# Reshaping a nanobody against a metalloproteinase inhibitor

The target is tissue inhibitor of metalloproteinase from Winogradskyella wandonensis.

Target sequence: MNDVKTEFKNSDIVLVGKVISKQEIDSEKGKINKFQVKVYRFYKGLNEKKTVAVYSPKGASSCGVNFEIGKVYILYGFEDGVFERYKTGKFAKSETYWTSRCHRNRKYSKQEISLIKKIATN

Starting nanobody, numbered sequentially along the chain: QVQLQESGGGLVQAGGSLRLSCAKSGRNYIVLEFGWFRQAPGKEREFVAAIGLFSGRTNYADSVKGRFTILRDKGMNTAYLQMNSLEPEDTAVYYCAAYAIHGYTGRRLIFWGQGTQVTVSS

The predicted pose of the binder on its target:
Amino acid sequence: MNDVKTEFKNSDIVLVGKVISKQEIDSEKGKINKFQVKVYRFYKGLNEKKTVAVYSPKGASSCGVNFEIGKVYILYGFEDGVFERYKTGKFAKSETYWTSRCHRNRKYSKQEISLIKKIATN
Amino acid sequence: QVQLQESGGGLVQAGGSLRLSCAKSGRNYIVLEFGWFRQAPGKEREFVAAIGLFSGRTNYADSVKGRFTILRDKGMNTAYLQMNSLEPEDTAVYYCAAYAIHGYTGRRLIFWGQGTQVTVSS
Repeated sequence: MNDVKTEFKNSDIVLVGKVISKQEIDSEKGKINKFQVKVYRFYKGLNEKKTVAVYSPKGASSCGVNFEIGKVYILYGFEDGVFERYKTGKFAKSETYWTSRCHRNRKYSKQEISLIKKIATN
Repeated sequence: QVQLQESGGGLVQAGGSLRLSCAKSGRNYIVLEFGWFRQAPGKEREFVAAIGLFSGRTNYADSVKGRFTILRDKGMNTAYLQMNSLEPEDTAVYYCAAYAIHGYTGRRLIFWGQGTQVTVSS
């Protein structure tokens, strides 16, 4: 398990937000949870949106996240659009975010946020 | 492990059409984005088109806009490249690529197909 500094560095986005809905997307080859998250603050990543979709794999023995609706979480995640970057040679804004429970996602805590703030402002 | 198999290449006259297919197999990864790339003899591999599987967002190289369309099936196992108004300059080996996340580890990887030849004669 990475510490906060390593996890922050390896993530494309770091945010605090409230999970406002959960939708299961069922496919033949796997299940995915789609969460709508009301964003209170981005600490890393490019976003002015107040609500974002965050996707995660689902499964009992997988890295699927089990976020509770109505709870505030610290999220460490990924952007898509990798092949769009090949077109321009520059990073583009993503509209889709991903995470998993194998990352440092957790319920809001002042201790974790304090560590993130030190990393993000220094 | 993900495997990608391209098909649908061949010889076609200028002004003609081809549809390429890329079939995904394997387990434990969730594909987030399919891409098509091409490489002509003596040239670097170049981006052609991409589609985000959950966003549906598409992106194209300027040289193919309006002529090529990237598509996905609803089962998220196959990507297509519809190639219309083909020109001799489109002659290349076409590669499918998949950007995927491992359902258990959260590791992000890009998988490549072996390529399929497209030859456009004048």

All structures here are computed models, and the binding outcomes drawn from them are predictions rather than measurements.

## Variant 1

What happens when the binder's CDR2 takes G to I at position 52 and F to Y at position 54?

Prediction: The modelled interface improves. Glycine makes no lasting contact, whereas I52 rests against target D80 and G81. Y54 keeps phenylalanine's partners, target I32, Y55 and W98. Filling space at position 52 plausibly helps, though neither replacement is tested alone. Both enter the working design.

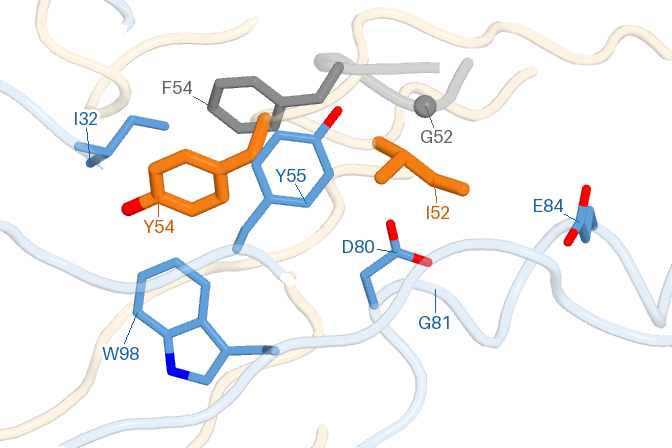
G to I at position 52 and F to Y at position 54, old side chains gray and new orange, with target I32, Y55, D80, G81 and W98 in blue. Here and below, any dashes link polar atoms that lie close in one sampled model; only those that persist from model to model count as bonds in the text.

## Variant 2

How does the binder fare with F to M at position 34 in CDR1 and R to L at position 108 in CDR3?

Prediction: Predicted affinity falls. Leucine still meets target F78 but cannot reproduce arginine's salt bridge to target D12 or hydrogen bond to the N10 backbone, a likely cost. Either residue at position 34 only grazes target F83. The working design stands.

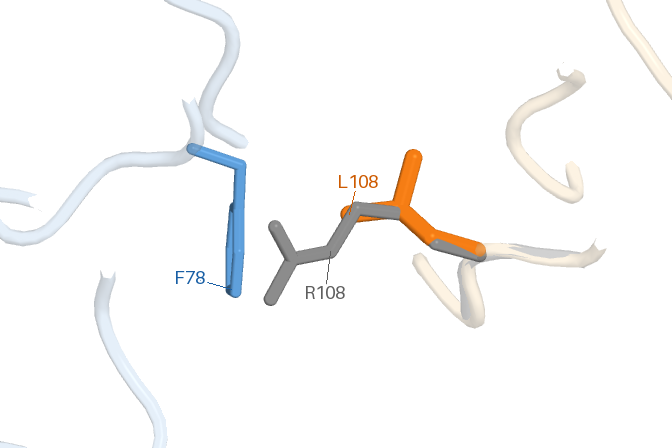
R to L at position 108 beside target F78, with the old binder laid onto the new pose.

## Variant 3

What about L to Y at position 32 in CDR1, with I to K at position 110 in CDR3?

Prediction: The pair is predicted to weaken binding and is dropped. Binder Y32 keeps target W98 but loses D80. K110 still meets target F83 and adds a hydrogen bond to Y86, which may not repay placing a charge against a hydrophobic ring.

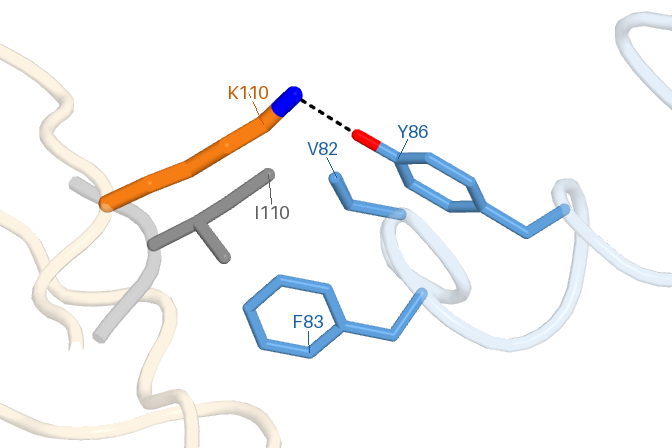
I to K at position 110, with target V82, F83 and Y86.

## Variant 4

What follows from G to M at position 35 in CDR1 and A to L at position 98 in CDR3?

Prediction: The modelled interface deteriorates sharply, and neither replacement stays. Both original residues lightly brush target F83. Larger ones may crowd that region or disturb the nanobody's fold, but the variant cannot be placed reliably enough to tell.

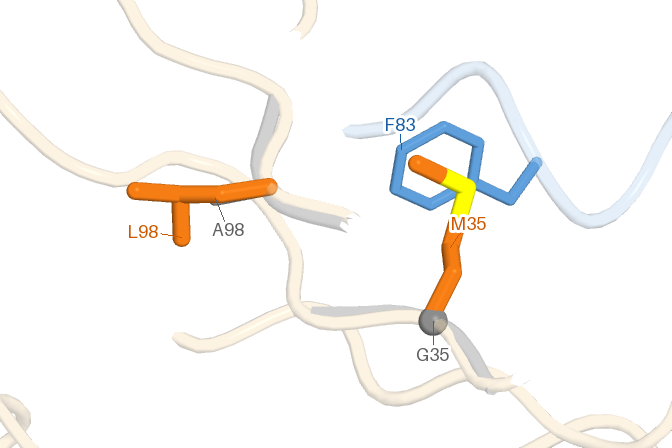
G to M at position 35 and A to L at position 98 near target F83, superimposed on the earlier pose.

## Variant 5

Where do two phenylalanines lead, S to F at position 55 in CDR2 and G to F at position 103 in CDR3?

Prediction: Predicted affinity stays about level. Both positions go from marginal contact to packing, F55 against target I32, Y55, T96 and W98, and F103 against target S62. However, binder L32 and I101 lose target W98, so gains and losses may cancel. The working design is unchanged.

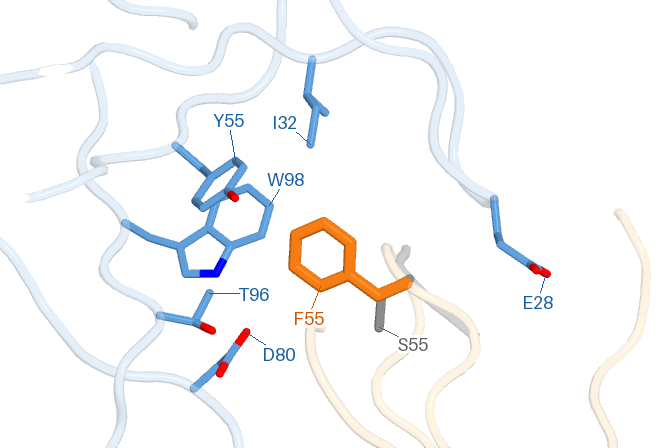
S to F at position 55 among target I32, Y55, T96 and W98, with the old binder laid onto the new pose.

## Variant 6

What comes of E to D at position 33 in CDR1 and I to M at position 101 in CDR3?

Prediction: Predicted affinity rises. The shorter acid shifts its hydrogen bonds from the backbone of target V82 and F83 to that of G81 and V82, despite approaching the like charge of target D80. Flexible M101 keeps target W98 and adds P57 and F78. Either change could supply a closer fit, and both join the working design.

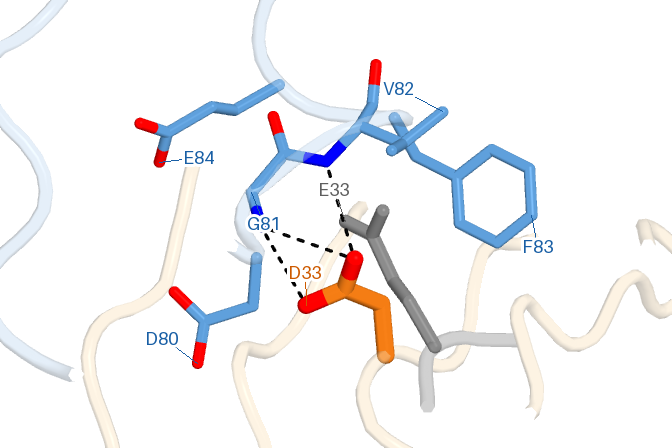
E to D at position 33, with target D80, G81, V82 and F83.

## Variant 7

Within CDR3, what is the effect of G to L at position 103 and Y to R at position 104?

Prediction: The modelled interface holds roughly steady. Unlike glycine, L103 lies against target P57 and S62, and it forms a backbone hydrogen bond with C63. R104 largely gives up tyrosine's packing against target C63 and C102, perhaps offsetting that gain. The pair is set aside.

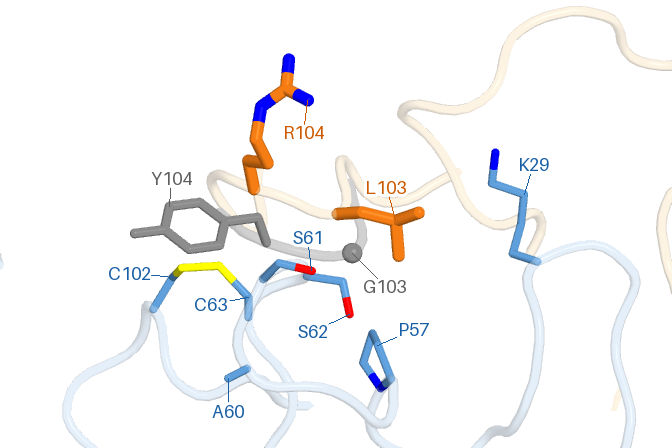
G to L at position 103 and Y to R at position 104, with target P57, S62, C63 and C102.

## Variant 8

And D to I at position 33 in CDR1, with I to V at position 52 in CDR2?

Prediction: Predicted affinity falls steeply, so the working design stands. No trustworthy pose emerges. Isoleucine's side chain cannot make aspartate's hydrogen bonds to the target backbone, and shorter valine may reach target D80 and G81 less well, but both explanations are inferences.

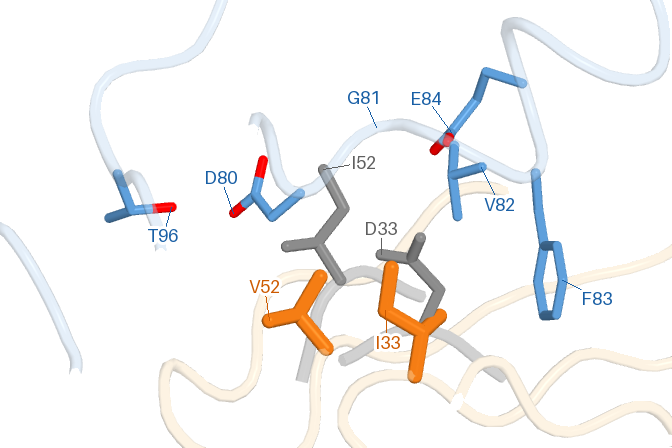
D to I at position 33 and I to V at position 52, with target D80, G81, V82 and F83.

## Variant 9

How do Y to H at position 54 in CDR2 and G to A at position 106 in CDR3 play out?

Prediction: They are predicted to weaken binding greatly and are discarded. H54 retains target Y55 and W98 but loses I32. A106, like glycine, scarcely reaches the target, while binder R108 loses its hydrogen bond to target N10. These modest changes do not fully explain so large a drop.

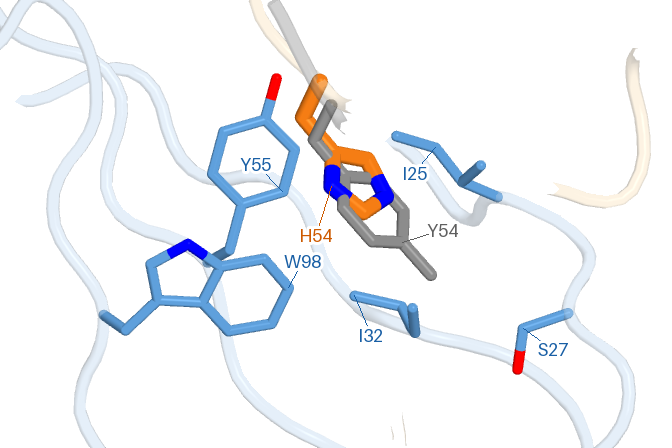
Y to H at position 54, with target I32, Y55 and W98.

## Variant 10

Suppose CDR1 takes F to M at position 34 and G to N at position 35, while CDR3 takes Y to R at position 99 and G to A at position 106. What then?

Prediction: The modelled interface deteriorates severely, and nothing carries forward. Of the original residues, only Y99 packs against the target, at V82 and F83. Arginine may suit that hydrophobic patch poorly, but with four replacements and no dependable pose, the cause remains open.

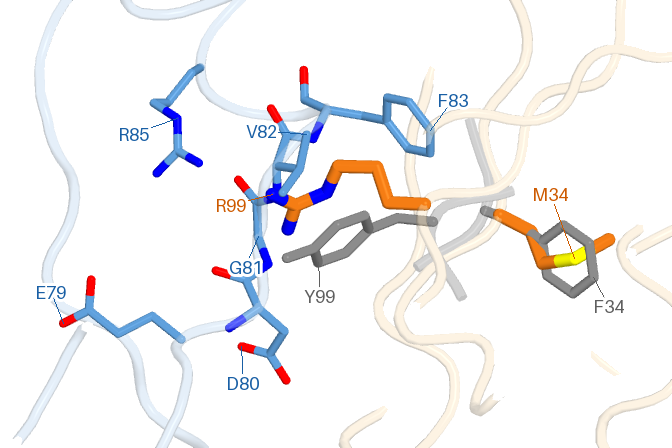
Y to R at position 99 and F to M at position 34 near target V82 and F83, superimposed on the earlier pose.

## Variant 11

What should we expect from A to M at position 97 and Y to F at position 99, both in CDR3?

Prediction: Predicted affinity falls. M97 meets target F83 as alanine does, while F99 keeps target V82 but trades F83 for F78. The binder's framework loses F47's contact with target Y86 and D62's salt bridge to target K87, suggesting that it sits differently. Neither replacement is kept.

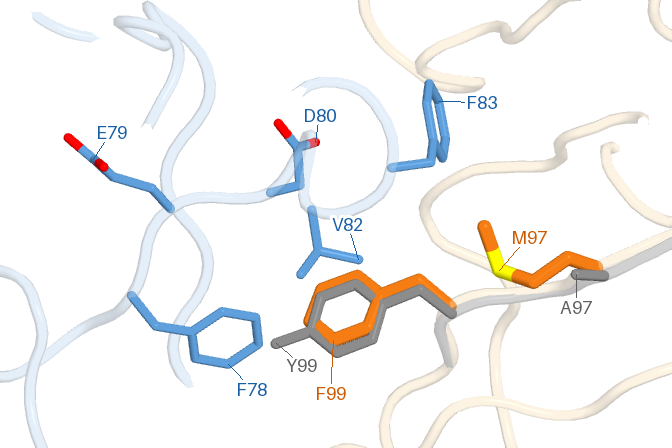
A to M at position 97 and Y to F at position 99, with target F78, V82 and F83.

## Variant 12

Further along CDR3, what do G to I at position 103 and G to R at position 106 bring?

Prediction: The modelled interface deteriorates, so both glycines remain. Where they hardly touch, I103 meets target S62, and R106 forms a salt bridge with target E7, hydrogen bonds to C102 and leans on C102 and H103. Binder I30 loses target I32. The contacts leave the decline largely unexplained, though lost loop flexibility might contribute.

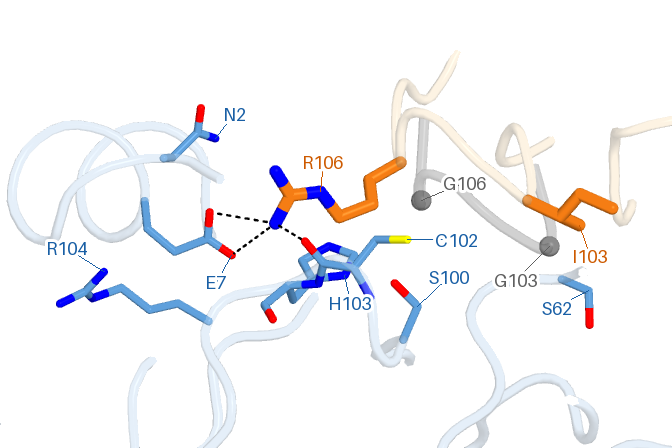
G to I at position 103 and G to R at position 106, with target E7, S62, C102 and H103.

## Variant 13

What if F to V at position 34 in CDR1 accompanies A to V at position 97, Y to H at position 99 and G to A at position 103 in CDR3?

Prediction: The combination is predicted to weaken binding and is not adopted. V97 and H99 keep their predecessors' partners, and positions 34 and 103 stay peripheral. The cost may be indirect, since binder D33, N59 and R108 lose hydrogen bonds to target V82, E84 and N10, respectively.

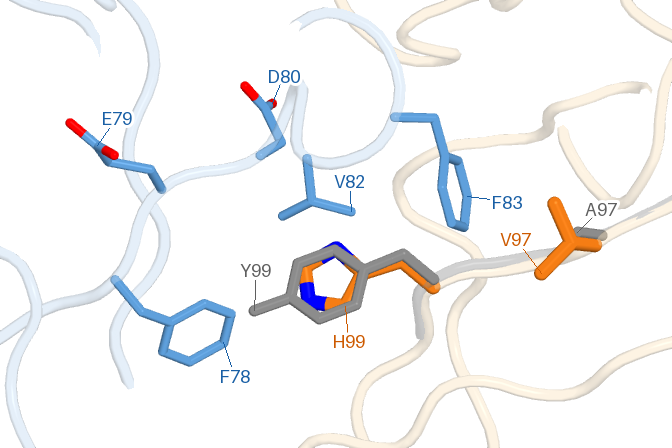
A to V at position 97 and Y to H at position 99, with target V82 and F83.

## Variant 14

How does CDR3 respond to G to L at position 103 with L to Q at position 109?

Prediction: Predicted affinity is essentially unchanged. L103 again engages target P57 and the C63 backbone, but binder I30 loses target P57 and binder M101 loses target W98, possibly an even trade. Position 109 has no stable target contact either way. The working design stays.

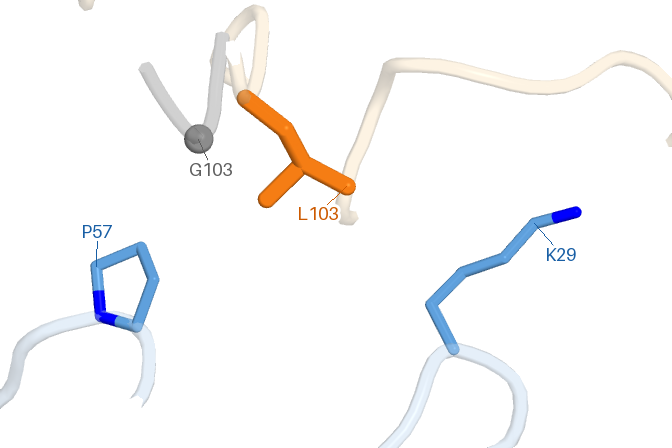
G to L at position 103, with target K29 and P57.

## Variant 15

What results from I to L at position 30 in CDR1, plus H to N at position 102, G to L at position 103 and Y to R at position 104 in CDR3?

Prediction: Together they are predicted to strengthen binding, and all four are kept. L30 retains target I32 and W98 but releases P57, which L103 covers while bonding to the target C63 backbone. Position 102 remains without a steady partner, and R104 only skims target C63 and C102. Since the replacements at 103 and 104 are neutral together in variant 7, the gain appears to need L30, N102 or both. The contacts do not settle why.

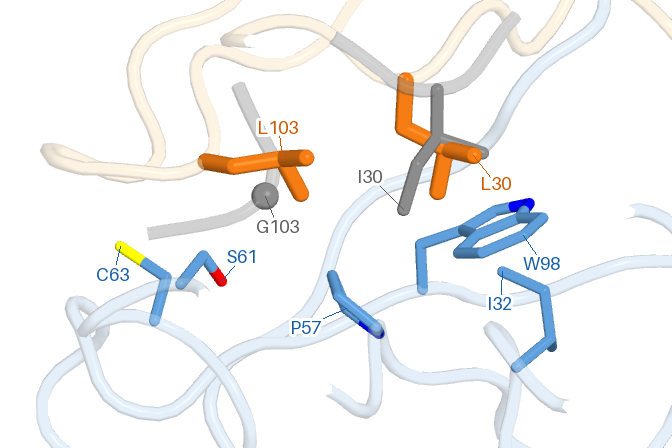
I to L at position 30 and G to L at position 103, with target I32, P57, C63 and W98.

## What this target wants

The best design is variant 15: QVQLQESGGGLVQAGGSLRLSCAKSGRNYLVLDFGWFRQAPGKEREFVAAIILYSGRTNYADSVKGRFTILRDKGMNTAYLQMNSLEPEDTAVYYCAAYAMNLRTGRRLIFWGQGTQVTVSS

It also carries the replacements from variants 1 and 6. Its predicted affinity is far above the starting nanobody's, with moderate confidence in the modelled interface.

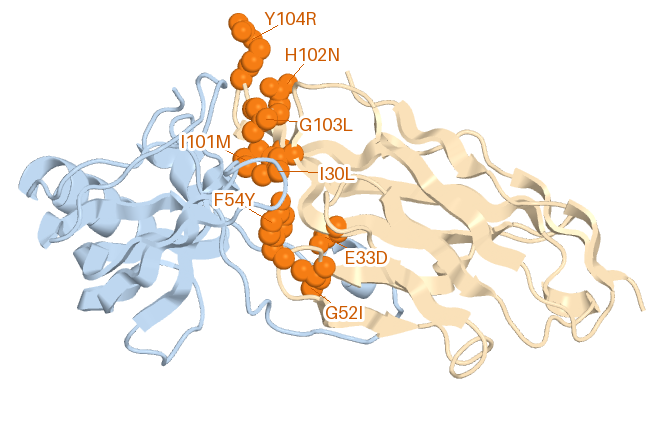
The final complex, target pale blue and binder pale orange, with side chains that differ from the start as orange spheres.

The predictions favor a hydrophobic cradle for target F83, built from binder F37, A50, A97, Y99 and I110. Beside it, they favor a short acid at binder position 33 to bond with the target G81 and V82 backbone, and isoleucine at 52 against target D80 and G81.

Across target I32, P57, F78 and W98, they favor nonpolar or aromatic side chains, here binder L30, L32, Y54, M101 and L103. Polar links complete the interface, with binder R57 and N59 engaging target E84 and binder R108 reaching the target N10 backbone.

Because replacements come in groups, the cautions are tentative. The predictions favor avoiding extra bulk at binder positions 35, 97 and 98, positive charge at 99 or 110, hydrophobic residues at 33 or 108, and the loss of Y54, Y99 or G106.